Antibody substitutions against a DUF86 domain-containing protein

Our target is a DUF86 domain-containing protein from Bacteroidota, with this sequence: MRDERVYMQDIIESIELIFNYIGEKTEFEFSQNLLIQDAVYRSFEIIGEATANLSEEFRQKYPEVEWRLMRAMRNKLAHEYFGISSQTIYNTVQQNLPVLLTKLRHIYLSL

Our starting binder is an antibody Fv, with this sequence: VH: QITLKESGPTLVKPTQTLTLTCTFSGFLLSKPGIDVSWIRQPPGKALEWLALILWNNDKHNNPSLKSRLTVTKDTSKNQVVLTMTNMDPVDTATYYCARVTFTGSLNYWGQGTLVTVSS VL: DIQMTQSPSSLSTSVGDRVTITCRASQGINIRVAWYQQKPGKAPKLLIYEADKLQSGVASRFSGSGSGTDFTFTISSLQPEDVATYFCQQVKDYPQTFGQGTKLEIK

Structure prediction before any mutation:
Amino acid sequence: MRDERVYMQDIIESIELIFNYIGEKTEFEFSQNLLIQDAVYRSFEIIGEATANLSEEFRQKYPEVEWRLMRAMRNKLAHEYFGISSQTIYNTVQQNLPVLLTKLRHIYLSL
Amino acid sequence: QITLKESGPTLVKPTQTLTLTCTFSGFLLSKPGIDVSWIRQPPGKALEWLALILWNNDKHNNPSLKSRLTVTKDTSKNQVVLTMTNMDPVDTATYYCARVTFTGSLNYWGQGTLVTVSS
Amino acid sequence: DIQMTQSPSSLSTSVGDRVTITCRASQGINIRVAWYQQKPGKAPKLLIYEADKLQSGVASRFSGSGSGTDFTFTISSLQPEDVATYFCQQVKDYPQTFGQGTKLEIK
């Protein structure tokens, strides 16, 4: 469980960094800031890699988390970078990450 | 720079209701992952955990005080509010608000406000 | 509720000495312990979290160890500015209780 705690910490910290990087920026402001976009992309890459390092047993224990989507974000960004709009990334952060963070923090406290 | 500041009355009579406000500066209370706890410390005594309000508005109160405590959040004012009913002289303490990390630790504290309960 | 029993209640020692403070939890809390320093008239300051992790900006002479029920906080070489009261806190379950404190003084 110690290794799983480390990977979960990496995931949670990276999600919190994404929120910090975007701050109060609107979708348009985010679209105009390539440095912040790059920081957000790298944070998703860390999330995906850390998720891939979690054991299958651990992931099966917490089916409420969309582990496959978290792993896929790294590969999706690397493969479809030129096809993914900054709007899609911004909406994912605003709409999906808050609920995910709540689930992950709850799991972390049990470790 | 993140700071928290407690404000409210410093003197309260027995049976009155205490209302304390914690104001965040340098960070938005509306951001996901920002949790706030209230702690008190009677003069010369140990710290006592009172309450926690999570960023998603879930709340946890100390069971020994749960019927007396209410914690609310006003993100438009960047504030968390503690209300404690039926104050008694034993409730005399310095009251703190603090930010809680995902590890459960209290990494930012307000300066504290001393509340004295006497007739 | 989980009780945290801290010892000693007070300690007087010399600059340069090694200081050891312990906390025992009334039930297993894994690594869910934090350590705080509180100087007179000030709010507590986080030093150690998750039993052995040093908070950013905290001097390396401070350390922590332990898991389960027994936890230790250490100052490797006491400095004059370390005169304070030290508290442990369990963060495993609500209410997230504190130890009674250890008042540290210099002889």
């Amino acid at each position: 469980m110690r290794d799983e705690r480390v990977y979960m910490q990496d995931i949670i910290e990276s999600i919190e960094l994404i929120f910090n990087y975007i701050g109060e920026k609107t979708e348009f402001e985010f679209s105009q800031n390539l440095l912040i976009q790059d920081a957000v992309y790298r944070s998703f890459e860390i999330i995906g890699e850390a998720t891939a390092n979690l054991s299958e047993e651990f992931r099966q224990k917490y089916p409420e988390v969309e582990w496959r989507l978290m792993r896929a974000m790294r590969n999706k960004l690397a493969h479809e970078y030129f096809g993914i709009s900054s709007q899609t990334i911004y909406n994912t952060v605003q709409q999906n990450l808050p609920v995910l963070l709540t689930k992950l923090r709850h799991i972390y406290l049990s470790l | 720079q993140i700071t928290l500041k407690e404000s409210g009355p410093t003197l309260v009579k027995p049976t009155q209701t205490l209302t304390l406000t914690c104001t965040f500066s340098g960070f938005l209370l509306s951001k996901p992952g920002i949790d706030v706890s209230w702690i008190r410390q009677p003069p010369g005594k140990a710290l006592e955990w009172l309450a926690l309000i999570l960023w998603n508005n879930d709340k946890h109160n100390n069971p020994s005080l749960k019927s007396r405590l209410t914690v609310t959040k006003d993100t438009s004012k960047n504030q968390v509010v503690l209300t404690m009913t039926n104050m008694d002289p034993v409730d005399t303490a310095t009251y703190y608000c603090a930010r809680v990390t995902f590890t459960g630790s209290l990494n930012y504290w307000g300066q504290g406000t001393l509340v004295t309960v006497s007739s | 509720d989980i009780q945290m029993t801290q010892s000693p209640s007070s300690l007087s020692t010399s600059v340069g000495d090694r200081v050891t403070i312990t906390c025992r939890a009334s039930q297993g809390i894994n690594i869910r312990v934090a350590w705080y320093q509180q100087k007179p008239g000030k709010a507590p300051k986080l030093l150690i979290y998750e039993a052995d992790k040093l908070q950013s900006g905290v001097a390396s002479r401070f350390s922590g160890s332990g898991s389960g029920t027994d936890f230790t906080f250490t100052i490797s070489s006491l400095q004059p500015e370390d005169v304070a009261t030290y508290f442990c806190q369990q963060v495993k379950d609500y209410p997230q209780t504190f130890g009674q404190g250890t008042k540290l003084e210099i002889k």

The site is mostly helical. One stretch of the target runs from R5 to N20 and leads into a loop carrying G23 and E24, and another runs from P98 to L111. Numbering is sequential along each chain and follows no antibody scheme. Every structure and outcome here is computed, and none is measured in an experiment.

We begin with heavy-chain F to H at position 27, in CDR-H1, where the phenylalanine only grazes target N20. A note on this substitution: predicted binding goes up. The histidine grazes N20 just as lightly, so the contacts do not explain the gain. We carry it forward, and this variant becomes the current lead.

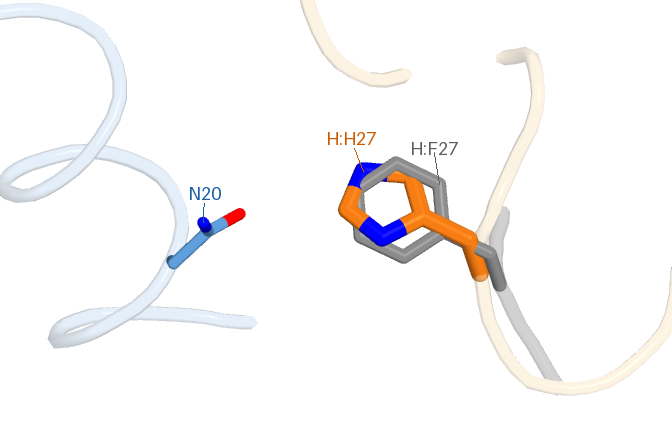
Heavy-chain F to H at position 27 beside target N20, with the old side chain gray, the new one orange and the target blue. These views use one predicted model apiece and draw its polar contacts as dashes; the description keeps to bonds found in a majority of the models.

Next is light-chain I to T at position 31, in CDR-L1, where the isoleucine rests against target R5. Here's the deal with this variant: it is predicted to bind worse than the current lead. No reliable pose emerges, but the smaller, more polar threonine may be a poorer partner for the arginine's hydrocarbon stem. Isoleucine stays.

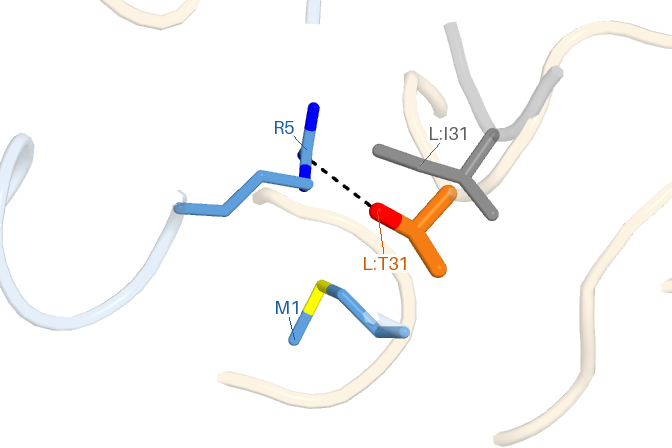
Light-chain I to T at position 31, with target M1 and R5.

Now take heavy-chain F to Y at position 102, in CDR-H3, where the ring lies among target Q9, I12, E13, R105 and Y108. This variant is expected to bind more strongly. The tyrosine keeps most of that packing and hydrogen-bonds to E13, while light-chain R32 gains a hydrogen bond to the backbone of target L109. A hydroxyl suits a neighboring carboxylate, which may help here. Tyrosine joins the current lead.

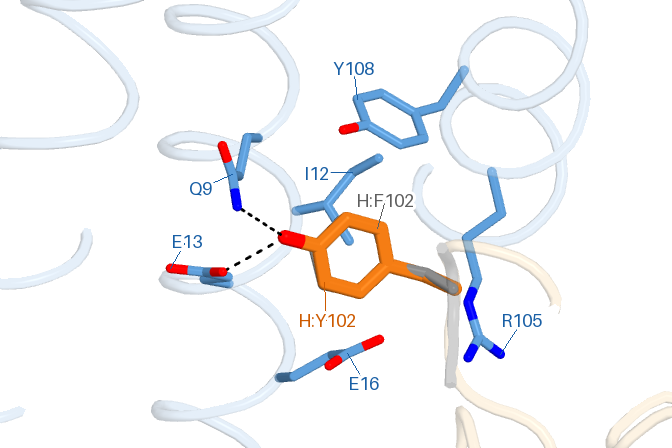
Heavy-chain F to Y at position 102, with target Q9, I12, E13, E16, R105 and Y108.

In CDR-H2 we have heavy-chain W to F at position 55, where the tryptophan leans on target P98 and T102. In this variant, modelled recognition of the target is far better. The phenylalanine keeps those partners and adds target L101 and R105, and heavy-chain K31 settles against target G23. The smaller ring probably sits more snugly along the helix. It too goes into the current lead.

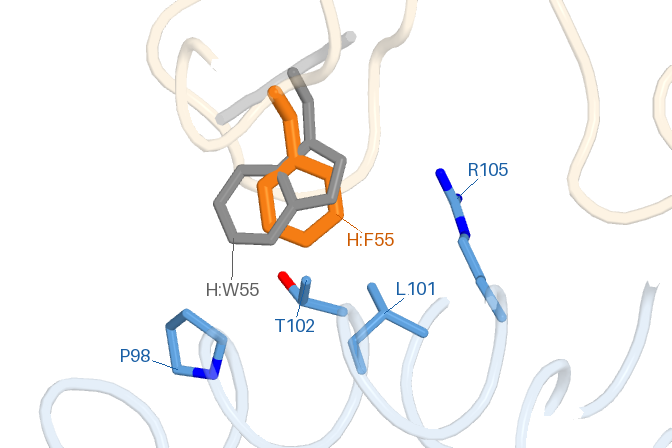
Heavy-chain W to F at position 55, with target P98, L101, T102 and R105.

The next trial is heavy-chain D to W at position 35, in CDR-H1, where the aspartate forms a salt bridge with target R105. Under this substitution, predicted binding is worse. The tryptophan lies against target T102, R105 and H106, the backbones of heavy-chain V100 and T101 hydrogen-bond to R105, and light-chain N30 packs against target L111. But the salt bridge is gone, heavy-chain F55 loses target L101 and T102, and heavy-chain K31 loses target G23. The new contacts apparently cannot repay those losses, so we keep aspartate.

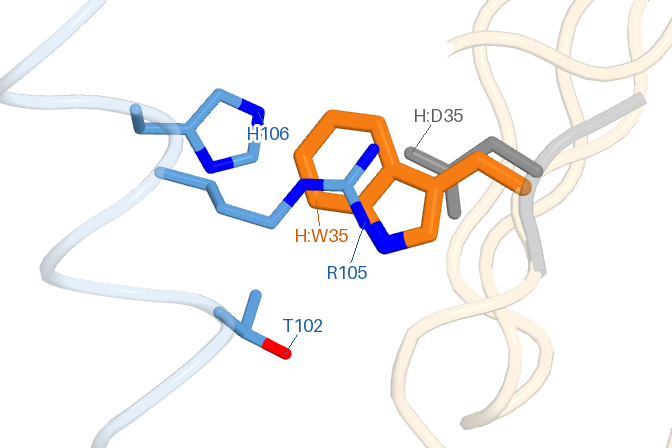
Heavy-chain D to W at position 35, with target T102, R105 and H106.

Consider light-chain R to N at position 32, in CDR-L1. The arginine sits near the like charge of target R5, hydrogen-bonds to the backbone of target Y108, L109 and L111, and lies against Y108 and L109. The note here is that computed binding goes down. Of those contacts, asparagine retains only the bond to L109. Light-chain E50 gains a salt bridge with target R5, and light-chain K92 a bond to the backbone of target S110. Even so, arginine's long reach seems worth any repulsion, and it stays.

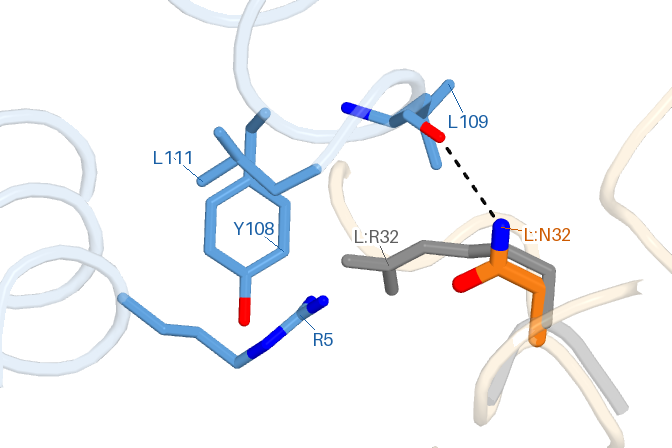
Light-chain R to N at position 32, with target R5, Y108, L109 and L111.

We turn to heavy-chain F to Y at position 55, where the phenylalanine contacts target P98, L101, T102 and R105. So here's the deal: the variant is predicted to bind about the same. Tyrosine packs against P98, L101 and T102 and adds hydrogen bonds to T102 and the P98 backbone, but gives up R105. The shared ring is likely what matters, and the current lead keeps phenylalanine.

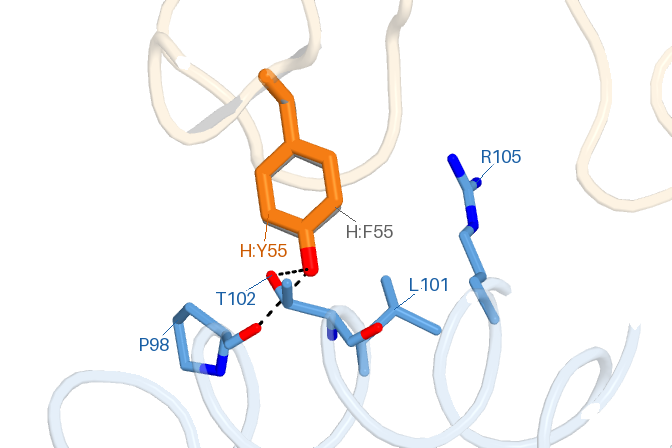
Heavy-chain F to Y at position 55, with target P98, L101, T102 and R105.

Then comes heavy-chain Y to W at position 102. The tyrosine nestles among target Q9, I12, E13, R105 and Y108 and hydrogen-bonds to E13. This variant is expected to bind far less strongly. Its pose is too uncertain to read, though the fused rings may be too bulky for this spot between helices. We set it aside.

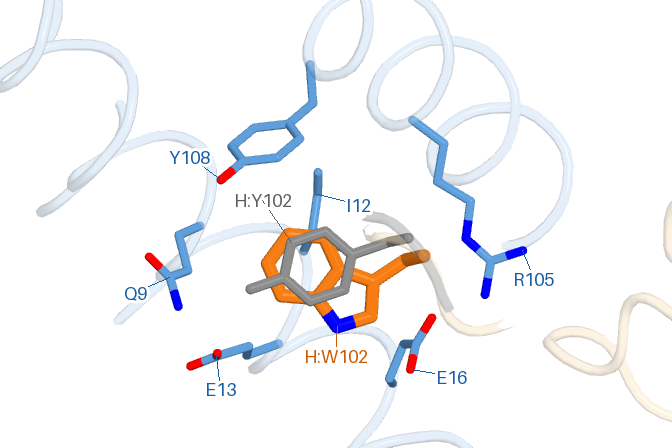
Heavy-chain Y to W at position 102, with target Q9, I12, E13, E16, R105 and Y108.

What about heavy-chain F to L at position 55, replacing the ring that lies along target P98, L101, T102 and R105? In this variant, modelled recognition is poorer. Leucine only brushes P98, L101 and T102, although heavy-chain N56 now meets T102. Being hydrophobic seems insufficient without a flat ring to cover this surface, so phenylalanine remains.

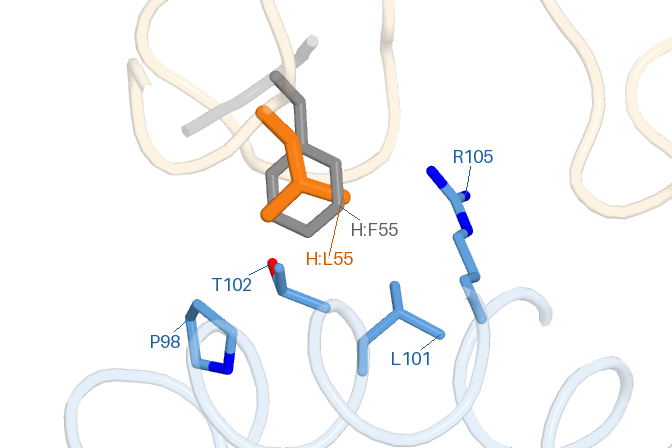
Heavy-chain F to L at position 55, with target P98, L101, T102 and R105.

Our next trial is heavy-chain Y to H at position 102, where the tyrosine spans both stretches of the site and bonds to target E13. Under this substitution, predicted binding is far worse. There is no trustworthy pose to inspect, but a smaller, more polar ring may pack poorly against target I12 and Y108. The current lead is unchanged.

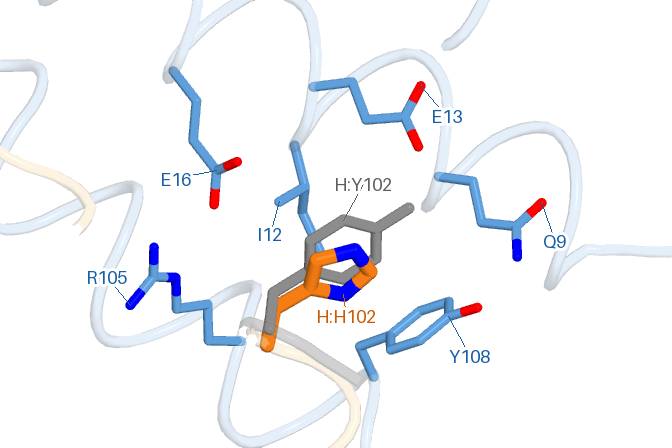
Heavy-chain Y to H at position 102, laid onto the earlier design's pose, with target Q9, I12, E13, E16, R105 and Y108.

Back in CDR-H1 is heavy-chain K to R at position 31, where the lysine rests on target G23. A note on this one: computed binding stays put. The arginine forms a salt bridge with target E24, perhaps worth little on a loop where water can compete for both charges. We keep lysine.

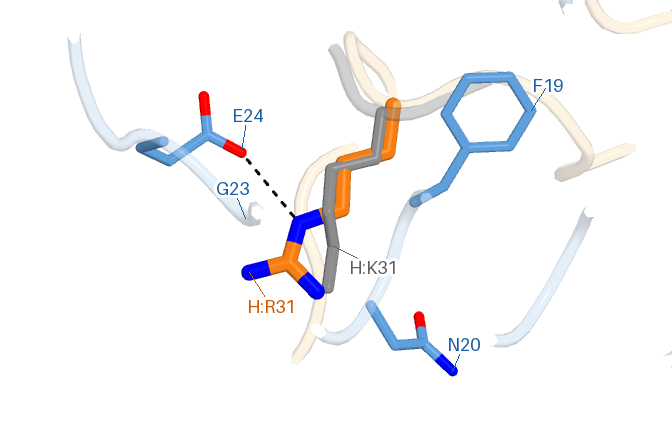
Heavy-chain K to R at position 31, with target F19, N20, G23 and E24.

Over in CDR-L3 is light-chain V to M at position 91, where the valine just skims target L109. The deal with this variant is that it is predicted to bind about as well as the current lead. Methionine finds no lasting contact, while heavy-chain K31 trades target G23 for packing against F19 and a hydrogen bond to N20. Position 91 looks peripheral, and valine stays.

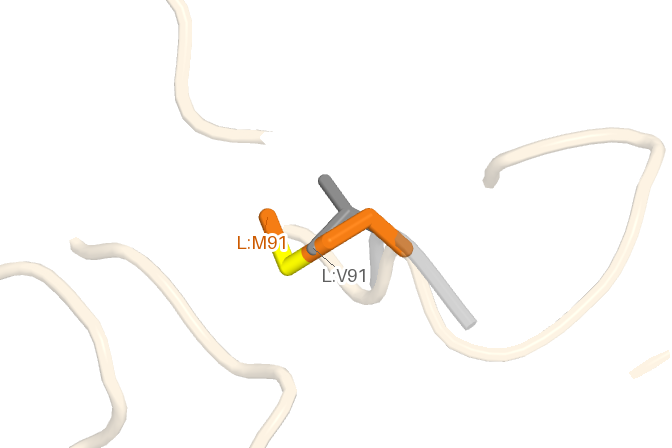
Light-chain V to M at position 91, with no target residue close enough to draw.

Now for heavy-chain Y to F at position 102, which removes the hydroxyl bonded to target E13. This variant is expected to bind about as strongly. Phenylalanine packs against the same target residues, while heavy-chain F55 loses touch with target P98. Tyrosine came out ahead when heavy-chain position 55 held tryptophan, so the hydroxyl's value may depend on context, with the ring doing most of the work. The current lead keeps tyrosine.

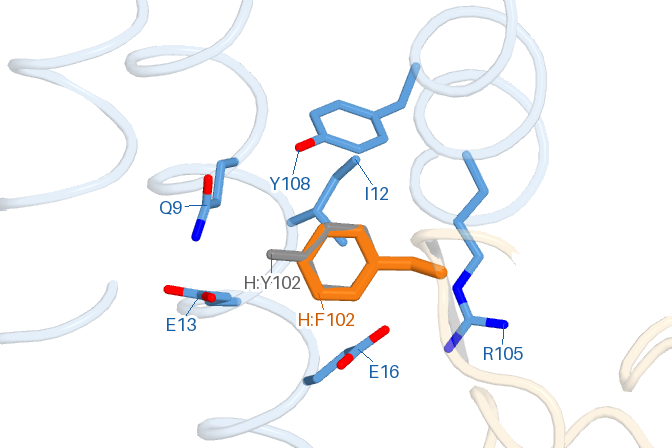
Heavy-chain Y to F at position 102, with target Q9, I12, E13, E16, R105 and Y108.

Next we look at light-chain K to S at position 53, in CDR-L2, where the lysine has only a glancing contact with target Q9. In this variant, modelled recognition is intact. Serine makes no consistent contact, which suggests that the lysine contributes little. The substitution is not carried forward.

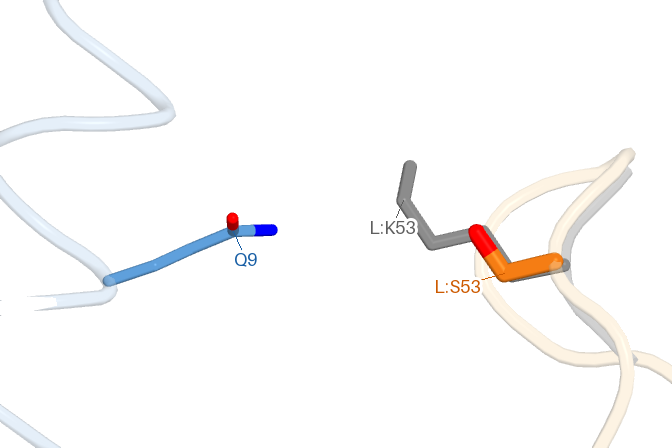
Light-chain K to S at position 53, with target Q9.

Take heavy-chain S to R at position 30, in CDR-H1, where the serine has no regular partner on the target. Under this substitution, predicted binding is essentially unaffected. The arginine reaches target E24 to form a salt bridge, and again that pairing seems to buy little. Serine remains.

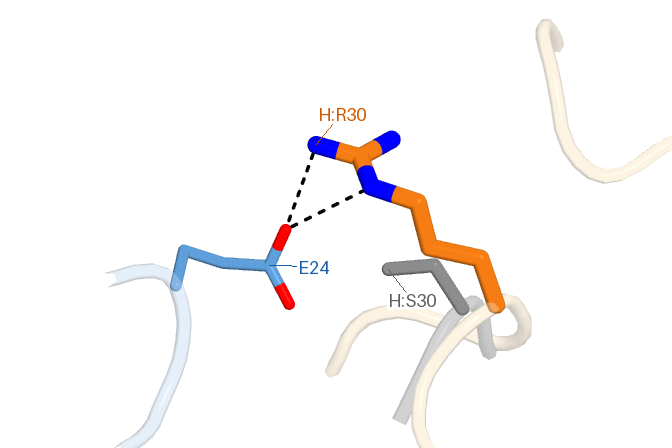
Heavy-chain S to R at position 30, with target E24.

Now consider light-chain E to P at position 50, in CDR-L2. The glutamate hydrogen-bonds to target Q9 and Y108 and lies against Y108. The note on this trial is that predicted binding drops sharply. No dependable pose is available, but proline's side chain cannot make those bonds, and its rigid ring may also distort the loop. Glutamate stays.

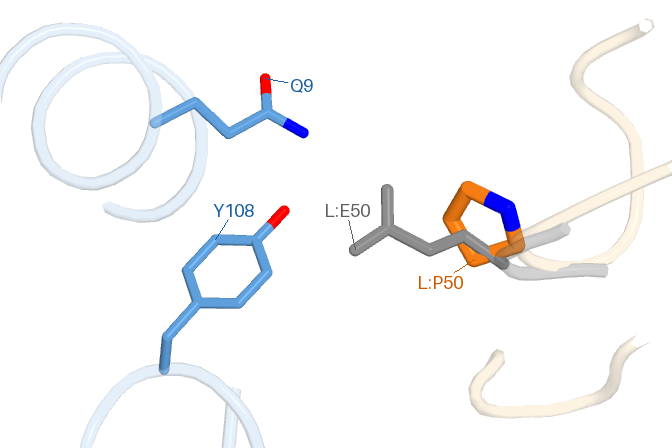
Light-chain E to P at position 50, laid onto the earlier design's pose, with target Q9 and Y108.

The best design overall carries three heavy-chain substitutions: F to H at position 27, W to F at position 55 and F to Y at position 102. It is predicted to bind far better than the start, and its interface is modelled with confidence.

Here is its sequence: VH: QITLKESGPTLVKPTQTLTLTCTFSGHLLSKPGIDVSWIRQPPGKALEWLALILFNNDKHNNPSLKSRLTVTKDTSKNQVVLTMTNMDPVDTATYYCARVTYTGSLNYWGQGTLVTVSS VL: DIQMTQSPSSLSTSVGDRVTITCRASQGINIRVAWYQQKPGKAPKLLIYEADKLQSGVASRFSGSGSGTDFTFTISSLQPEDVATYFCQQVKDYPQTFGQGTKLEIK

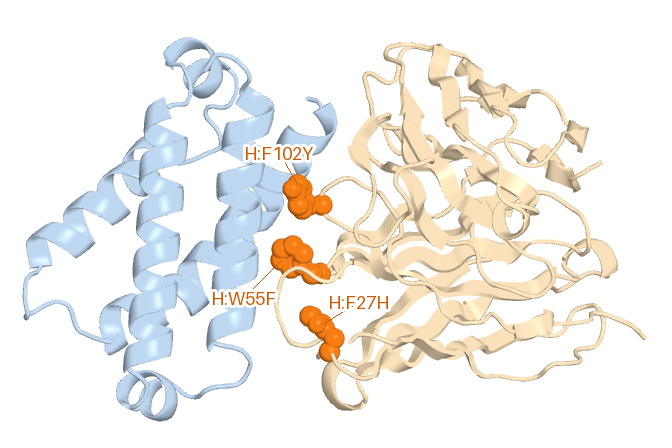
The whole final complex, with the target pale blue, the binder pale orange and the side chains that differ from the start as orange spheres.

So what does this target want? The predictions favor a single six-membered aromatic ring, phenylalanine or tyrosine, at heavy-chain position 55, against the target helix from P98 to R105, and at heavy-chain position 102, beside target I12, E13 and Y108. They also prefer histidine to phenylalanine at heavy-chain position 27, for no evident structural reason.

Around those rings, they favor keeping the acidic heavy-chain D35 for target R105, the hydrogen-bonding light-chain E50 for target Q9 and Y108, the long light-chain R32 for the backbone at the target's C-terminus, and the hydrophobic light-chain I31 against target R5. Salt bridges to target E24 add no clear benefit, and light-chain positions 53 and 91 tolerate the substitutions tried.

What the predictions steer us away from is tryptophan at heavy-chain positions 35, 55 and 102, leucine at heavy-chain 55, histidine at heavy-chain 102, short polar replacements at light-chain 31 and 32, and proline at light-chain 50.